# Designing a minibinder for a Cloeon dipterum OB domain protein

The target is the replication protein A OB domain-containing protein from Cloeon dipterum.

Target sequence: MDILCVRTLGENLKSLVGRNVVLMGFVQSVHSSNSSINLRTTDQIIVNVTFPDSLPDAPTGYIQVWGSVENQCTVNAEDYWQFTSEQPFDEKSYNGAVQAMTSLKDYIHSPQS

Starting binder sequence: SESAEEIFDEVKDEFESGKMSDEKKAIVAIKILNVALDNGYGAGGMSASEILEALREKYKDDPVAAKLLKELKKLVEKVLKNQ

Predicted starting complex, target first:
């Protein structure tokens, strides 16, 4: 795990430009000979994800992307991991867990009194 | 971090000494939750608190890890209530 990577939701990318992030979403479309995809994030933001080289196989379903945020709708990915499970991906539970991590980070900066 | 076991090993002495602050517990909780999400836990419909409880059950034969996870779960619940 890279301590510089921030696990985040699509709605927060605007505030994370220049940062390395972990982003989860559903592959909506694949472009440019598998070097770019449109990812629908778990919070329903369409993000263009670019890879330095064409992927050998087109990714499908839910994937987790590690990359740097170029702007509010673009991530330059270095790697991805494809979620494989017979059970449907539960976006609401995933988003809730990520939001809990954000709340813990806020607690670190402003401890409960 | 790579695994939950590695995280437990890193913080075991500090935790057992009783000197682990709530700020440090929050950092550890973030690390543990991140590892769990990398392994697909949240995808199955579990909240952050439920993820920590599932891990507590998984590590019930390691009393230090189980106690730590119990305290992390309490902190997460406290933090979410006080939002």
């Amino acid at each position: 795990m890279d301590i510089l990577c921030v696990r985040t939701l699509g709605e927060n990318l605007k505030s994370l430009v220049g940062r390395n992030v972990v982003l989860m979403g559903f592959v909506q479309s694949v472009h440019s000979s598998n070097s770019s995809i449109n990812l629908r994030t778990t919070d329903q933001i369409i993000v263009n994800v670019t890879f330095p080289d064409s992927l050998p196989d087109a990714p499908t379903g839910y994937i987790q992307v590690w990359g740097s945020v170029e702007n509010q709708c673009t991530v330059n990915a270095e790697d991805y991991w494809q979620f494989t499970s017979e059970q449907p991906f539960d976006e609401k539970s995933y988003n809730g867990a990520v939001q809990a991590m954000t709340s813990l980070k806020d607690y670190i900066h402003s401890p409960q009194s | 971090s790579e695994s939950a076991e590695e995280i437990f090993d890193e913080v075991k002495d500090e935790f057992e000494s009783g000197k682990m602050s709530d700020e440090k517990k929050a950092i550890v909780a973030i690390k543990i939750l991140n590892v769990a999400l990398d392994n697909g836990y949240g995808a199955g419909g579990m909240s952050a608190s439920e993820i920590l409880e599932a891990l507590r059950e998984k590590y019930k034969d390691d009393p230090v890890a189980a106690k730590l996870l119990k305290e992390l779960k309490k902190l997460v619940e406290k933090v979410l209530k006080n939002q």

All structures and binding effects here are computational predictions, with no experimental measurements behind them.

## The binder's loop and helix 2

Round 1. In the starting design, our first reference, binder loop residue Gly44 has no steady contact with the target. What does the mutation G44K do?

Result: The modelled interaction gets stronger, and this design becomes the reference. Lys44 hydrogen-bonds through its backbone to target Gln87. Replacing flexible glycine may steady the loop in a suitable shape.

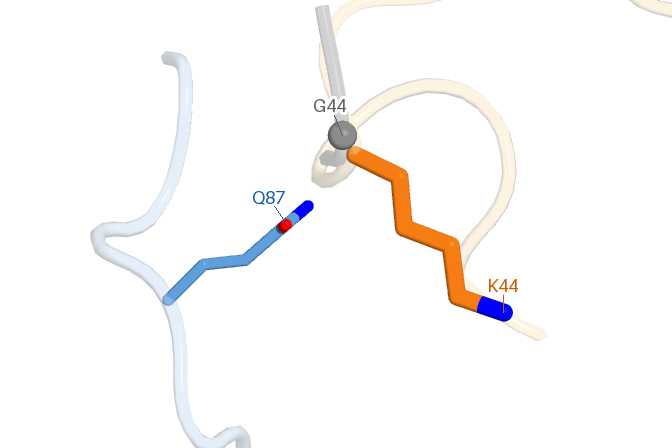
G44K beside target Gln87, with the old side chain gray, the new one orange and target residues blue. In every panel, a dashed line is a polar contact in that particular model; the text goes by what most predictions agree on, which may be fewer bonds.

Round 2. Binder Ser1 makes no steady contact, Leu37 in helix 2 rests on target Arg7, Tyr94 and Ala97, and Ala43 touches target Phe89 and shares a backbone hydrogen bond with Asp90. How do S1L, L37R and A43H fare together?

Result: The variant is expected to be a much weaker binder, and it cannot be placed on the target with confidence. Putting a positive charge near target Arg7 is a plausible cause, though no mutation is tested alone.

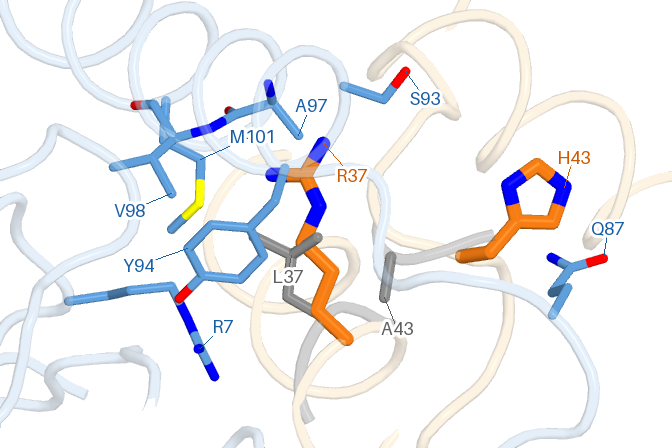
L37R and A43H laid onto the earlier design's pose, near target Arg7, Gln87, Tyr94 and Ala97.

Round 3. Binder Asn34 hydrogen-bonds to target Arg7 through both backbone and side chain, Met46 grazes target Ser93, and Leu80 in helix 4 lies against target Ala100. What follows from N34H, M46V and L80F?

Result: The combination is predicted to be very harmful. His34 still bonds to Arg7 and leans on it, but loses the backbone bond. Val46 grazes Ser93, while Phe80 touches Ala100 and target Ser103. Either ring might fit poorly, but the blame cannot be divided.

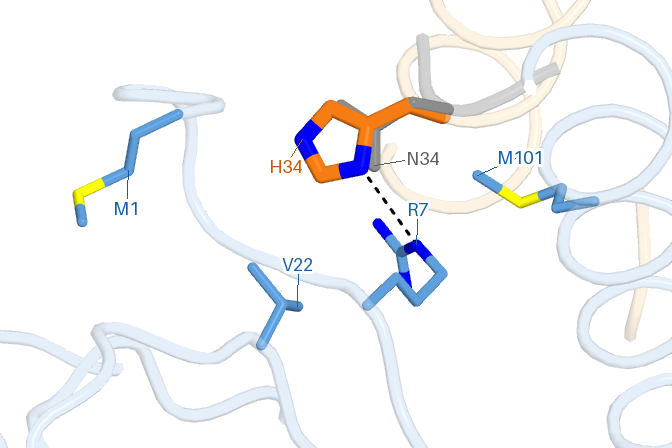
N34H with target Met1, Arg7, Val22 and Met101.

Round 4. Binder Gly42 only brushes target Asp90, Ser93 and Tyr94. How does the loop respond to G42P?

Result: The modelled interaction gets weaker. Pro42 sits against target Phe89 and Tyr94 and takes over the backbone bond to Asp90. Binder Ala43 loses that bond and its Phe89 contact, touching target Gln87 instead. Rigid proline seems to push the loop into a less favorable arrangement.

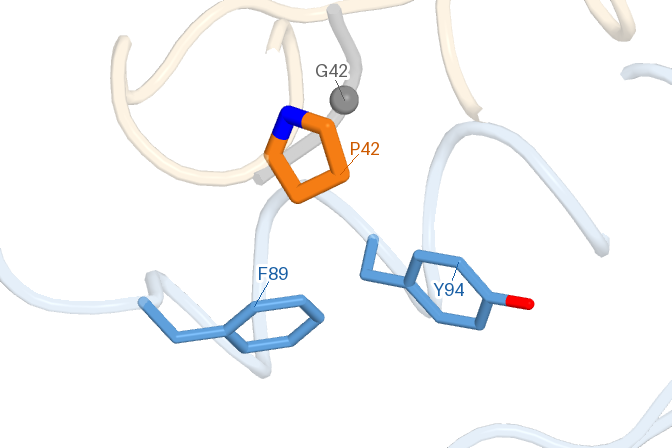
G42P with target Phe89 and Tyr94.

Round 5. Binder Ile27 in helix 2 packs against target Ile108. Does moving the side chain's branch with I27L matter?

Result: The mutation is predicted to be harmless, but offers no gain and is not kept. Leu27 only skims Ile108, suggesting that close packing here is not essential.

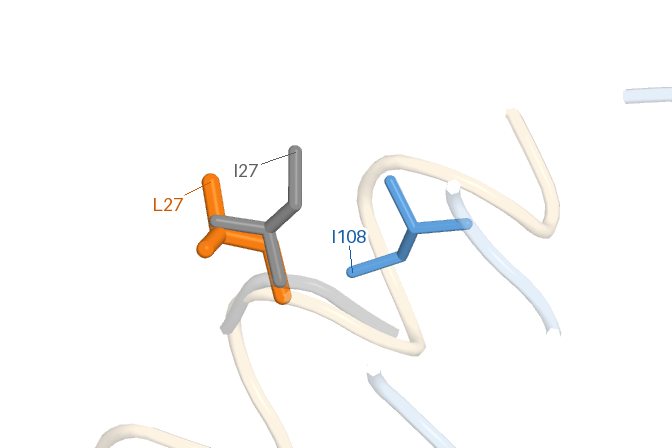
I27L with target Ile108.

Round 6. Binder Leu37 nestles among target Arg7, Tyr94 and Ala97. What happens with another hydrophobic side chain, in L37M?

Result: A much weaker binder is expected. Met37 touches the same residues, so the contacts alone do not explain the drop. Leucine's branched shape may fill this site better than a flexible, unbranched chain.

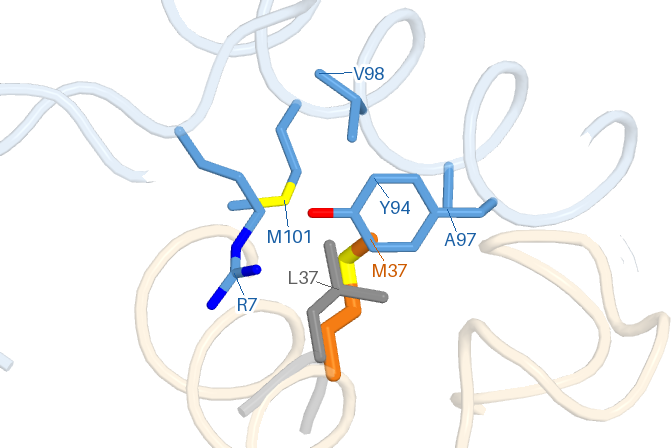
L37M among target Arg7, Tyr94, Ala97, Val98 and Met101.

## Helix 4, helix 2 and the adjoining loop

Round 7. Binder Asn82, at the end of helix 4, has no lasting target contact. What is the effect of N82S?

Result: The modelled interaction is essentially unchanged, and the reference stays. Ser82 also makes no steady contact, which probably explains the indifference.

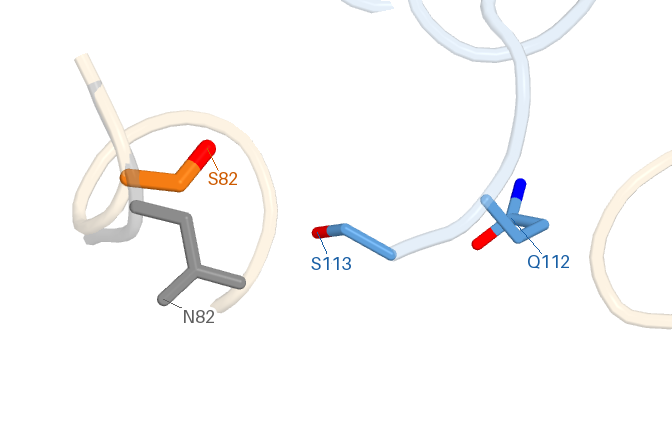
N82S with target Gln112 and Ser113.

Round 8. Binder Leu33 lies on target Met101, and Asp38 forms a salt bridge with target Arg7 and a hydrogen bond with Gln64. Binder Ala43 meets target Phe89 and the Asp90 backbone. What do L33F, D38G and A43L do?

Result: Together they are predicted to be very harmful. Phe33 reaches Met101 and target Leu104, and Leu43 touches target Phe83 and Phe89 but loses the Asp90 bond. Gly38 gives up both polar links. The added hydrophobic contact apparently cannot repay these losses, and glycine may also loosen helix 2.

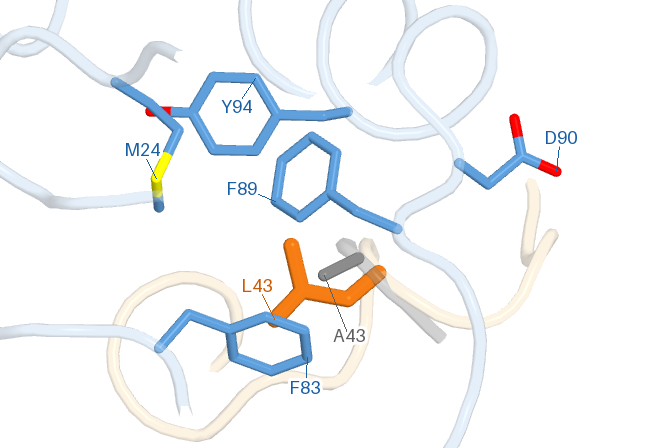
A43L with target Met24, Phe83, Phe89, Asp90 and Tyr94.

Round 9. Binder Asp38 links target Arg7 and Gln64, Gly42 lightly touches the target around Asp90, and Lys44 bonds to target Gln87. How about D38Q, G42W and K44L?

Result: The modelled interaction gets much weaker. Neutral Gln38 hardly reaches its partners, and Trp42 finds no steady contact. Leu44 rests on target Phe89 and Tyr94 without the Gln87 bond, while binder Ala43 loses Phe89 and Asp90. As in round 8, the loss of polar links is a likely contributor.

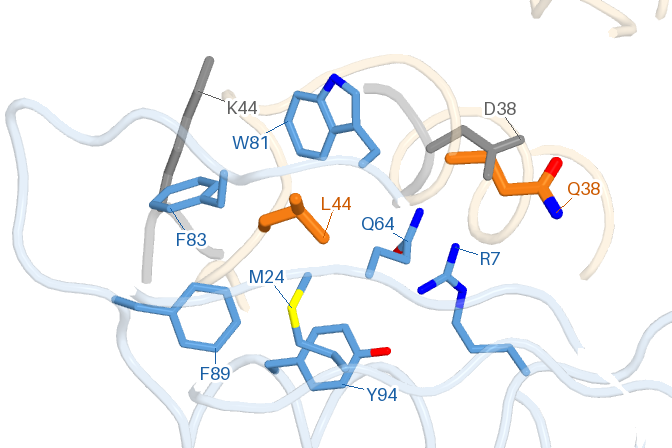
K44L and D38Q, with the old binder laid onto the new pose, near target Arg7, Gln64, Phe89 and Tyr94.

Round 10. Binder Leu33 contacts target Met101, Lys78 just grazes target Tyr107, and Leu80 covers target Ala100. What comes of L33F, K78L and L80S?

Result: This variant is expected to bind far more weakly. Phe33 again adds target Leu104, and binder Asp22 gains a hydrogen bond to Tyr107, but neither Leu78 nor Ser80 holds a target contact. Losing hydrophobic cover at position 80 or crowding position 33 could be responsible.

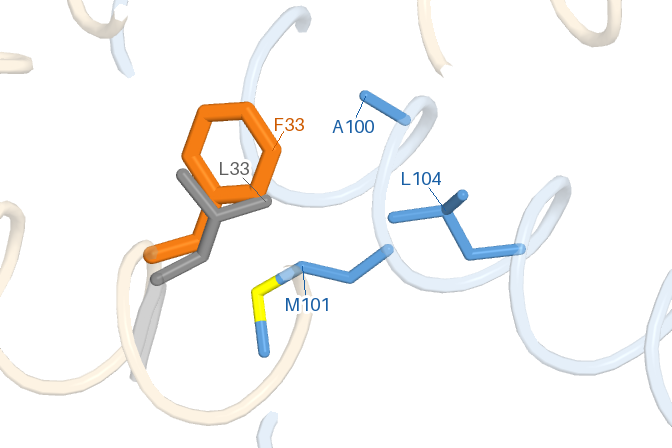
L33F with target Ala100, Met101 and Leu104.

Round 11. Binder Val76 in helix 4 sits against target Leu104. What does a larger, aromatic side chain do in V76Y?

Result: It is predicted to be harmless, without displacing the reference. Tyr76 spans target Ala100 and Leu104, while binder Val79 loses Leu104 and Leu80 loses Ala100. The ring seems merely to take over its neighbors' work.

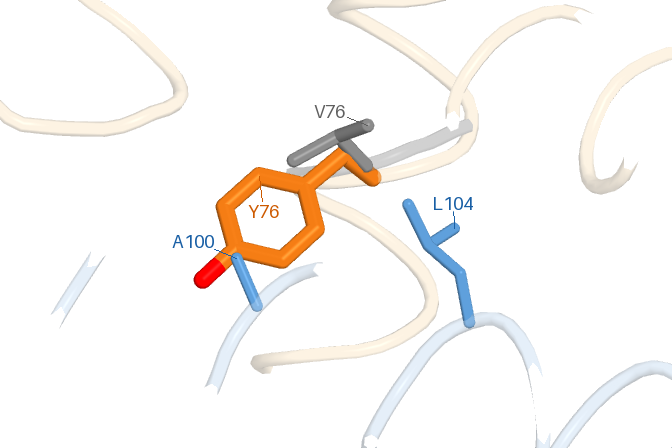
V76Y with target Ala100 and Leu104.

Round 12. Binder Ala29 scarcely touches target Leu104, Leu37 meets target Arg7, Tyr94 and Ala97, and Val79 contacts target Ser103, Leu104 and Tyr107. How do A29I, L37V and V79L work out?

Result: The modelled interaction weakens greatly. Ile29 gains Leu104, Val37 trades Ala97 for target Met101, and Leu79 keeps only Tyr107. Binder Asp22 and Leu75 lose Tyr107, and Val76 loses Leu104. Round 6 makes position 37 a suspect, but the disturbed packing along helix 4 may matter too.

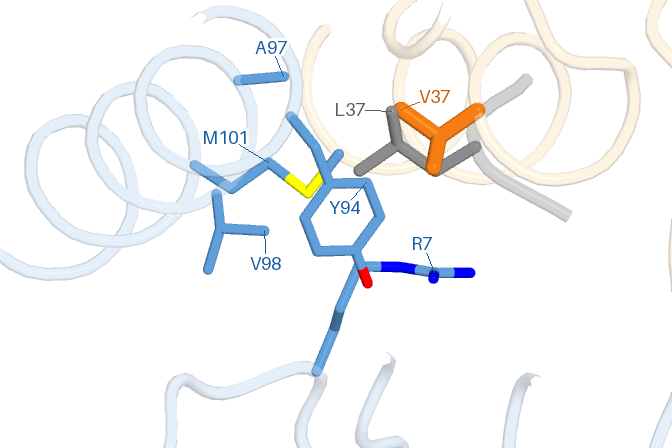
L37V among target Arg7, Tyr94, Ala97, Val98 and Met101.

## Helix 2 from end to end

Round 13. Binder Ile30 lies across target Leu104 and Lys105, Asn34 bonds to target Arg7, and Gln83 hydrogen-bonds to target Ser103. What do I30K, N34D and Q83L bring?

Result: The set is predicted to be harmful. Asp34 forms a salt bridge with Arg7 and touches target Met101, but lacks the backbone bond. Lys30 keeps only Leu104, and Leu83 touches Ser103 without hydrogen bonding. Repulsion between Lys30 and target Lys105 is one possible cost.

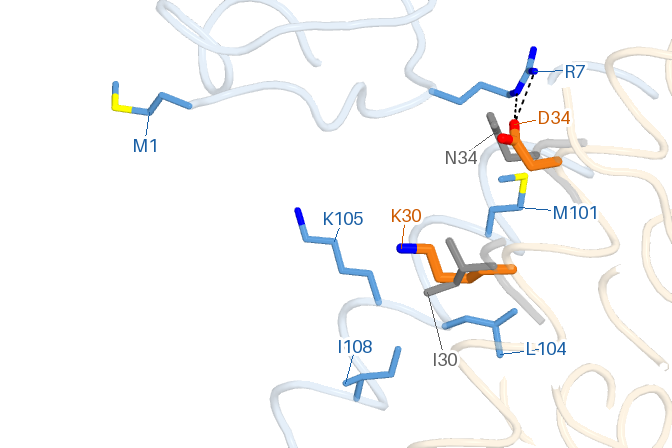
I30K and N34D with target Arg7, Met101, Leu104 and Lys105.

Round 14. Binder Leu33 makes a hydrophobic contact with target Met101. What happens when L33E puts a charge there?

Result: The design is expected to be a far weaker binder. Glu33 barely reaches Met101, and the binder shifts on the target. A carboxylate is costly to strip of water, which probably makes it a poor partner for this nonpolar surface.

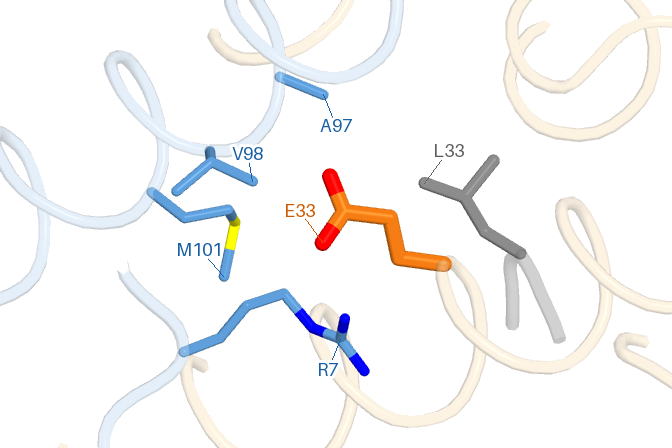
L33E, with the old binder laid onto the new pose, near target Arg7, Ala97, Val98 and Met101.

Round 15. In the reference, binder Glu23 rests on target Pro111, Lys24 has no steady contact, and Ala43 meets target Phe89 and the Asp90 backbone. What do E23K, K24F and A43G do together?

Result: They are predicted to be helpful, and all three pass into the new reference. Lys23 lies along target Ile108 and hydrogen-bonds to the backbone of Ser110 and Gln112, while Phe24 makes no steady contact. Gly43 gives up Phe89 but keeps the Asp90 bond. Binder Lys44 now touches target Phe83, and the Gly45 backbone bonds to target Ser93. Lysine's reach and a better-seated loop may both help, though neither is isolated.

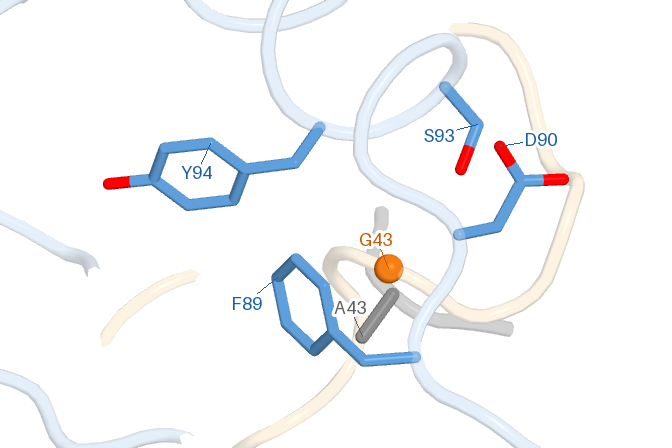
A43G with target Phe89, Asp90, Ser93 and Tyr94.

Round 16. Binder Asp22 leans on target Tyr107. Does removing its charge with D22N make a difference?

Result: The modelled interaction holds level, so the reference stands. Asn22 leans on the same ring, suggesting that this contact does not depend on charge.

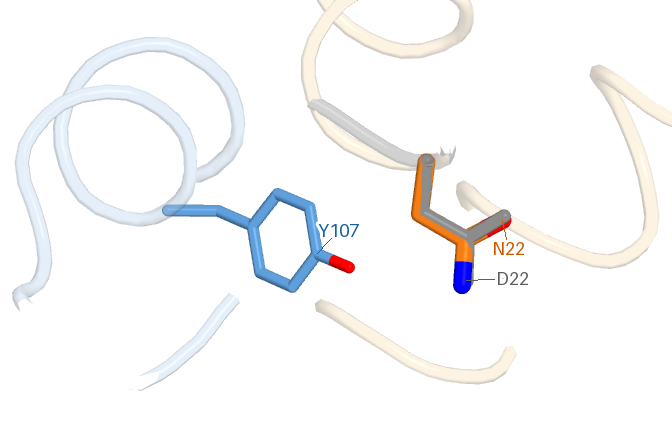
D22N with target Tyr107.

Round 17. Binder Asn34 hydrogen-bonds to target Arg7 and now also touches Met101. What does N34D do alone?

Result: It is predicted to be neutral and is not carried forward. Asp34 keeps the backbone bond and the Met101 contact, and forms a salt bridge with Arg7. With binder Asp38 already paired to that arginine, more charge may add little. This hints that the other mutations caused the loss in round 13, although the reference differed then.

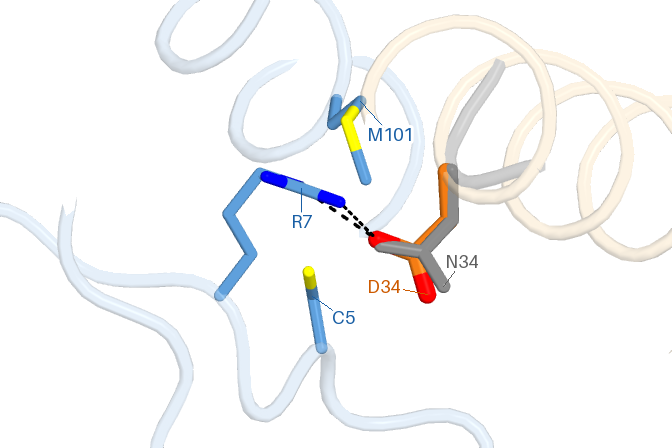
N34D with target Cys5, Arg7 and Met101.

Round 18. Binder Lys23 contacts target Ile108, Ser110 and Gln112, Leu37 sits among target Arg7, Tyr94 and Ala97, and loop residue Gly40 brushes target Trp81 and Phe83. What follows from K23Y, L37I and G40L?

Result: A weaker binder is expected. Tyr23 keeps Ile108 but loses the hydrogen bonds, Ile37 loses Ala97, and binder Asn34 loses its backbone bond to Arg7. Leu40 settles against Trp81, apparently without making up the difference.

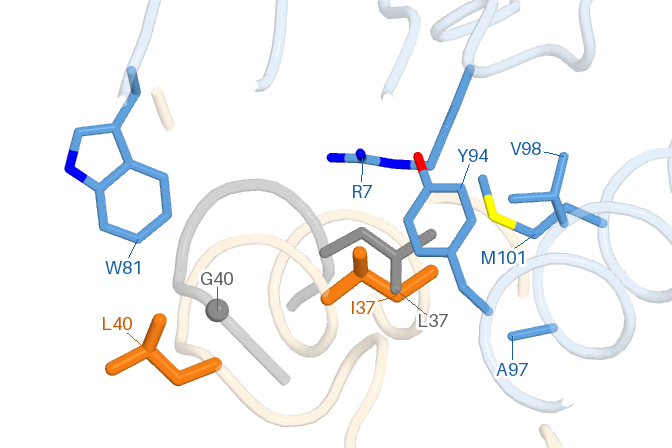
L37I and G40L with target Arg7, Trp81, Tyr94 and Ala97.

## What this target wants from a binder

The best design comes from round 15 and carries G44K, E23K, K24F and A43G. It is expected to be a much stronger binder than the starting design, and its interface is predicted with confidence.

Final binder sequence: SESAEEIFDEVKDEFESGKMSDKFKAIVAIKILNVALDNGYGGKGMSASEILEALREKYKDDPVAAKLLKELKKLVEKVLKNQ

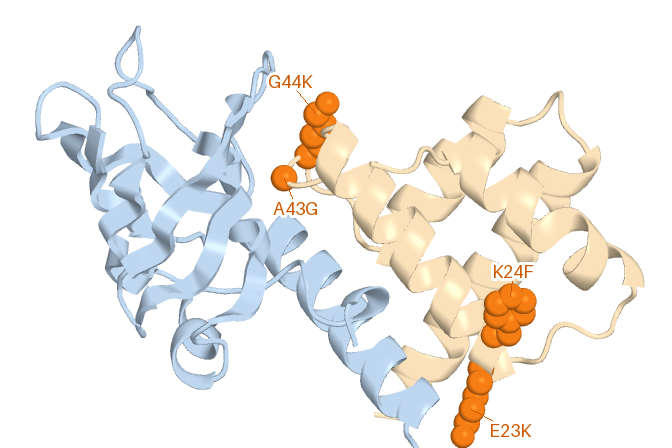
The whole final complex, with the target pale blue, the binder pale orange and side chains that differ from the start as orange spheres.

The predictions favor a well-fitted hydrophobic face against the target helix running from Ser93 to Ile108. Binder position 37 prefers leucine beside target Tyr94 and Ala97, and position 33 needs a nonpolar partner for target Met101, with leucine the best seen. Binder Ile30, Val79 and Leu80 extend this face and look worth keeping, though they were only changed in combinations.

Around that face, the predictions favor polar links: binder Asp38 to target Arg7 and Gln64, asparagine or aspartate at binder position 34 to Arg7, and binder Lys23 to the target backbone at Ser110 and Gln112. The loop does best with Gly42, Gly43 and Lys44, in a shape that lets its backbone bond to target Gln87, Asp90 and Ser93. Binder positions 22, 27, 76 and 82 tolerate the substitutions tried.

The predictions argue against glutamate at binder position 33, replacing Leu37, proline at position 42, and trading polar links for extra hydrophobic bulk.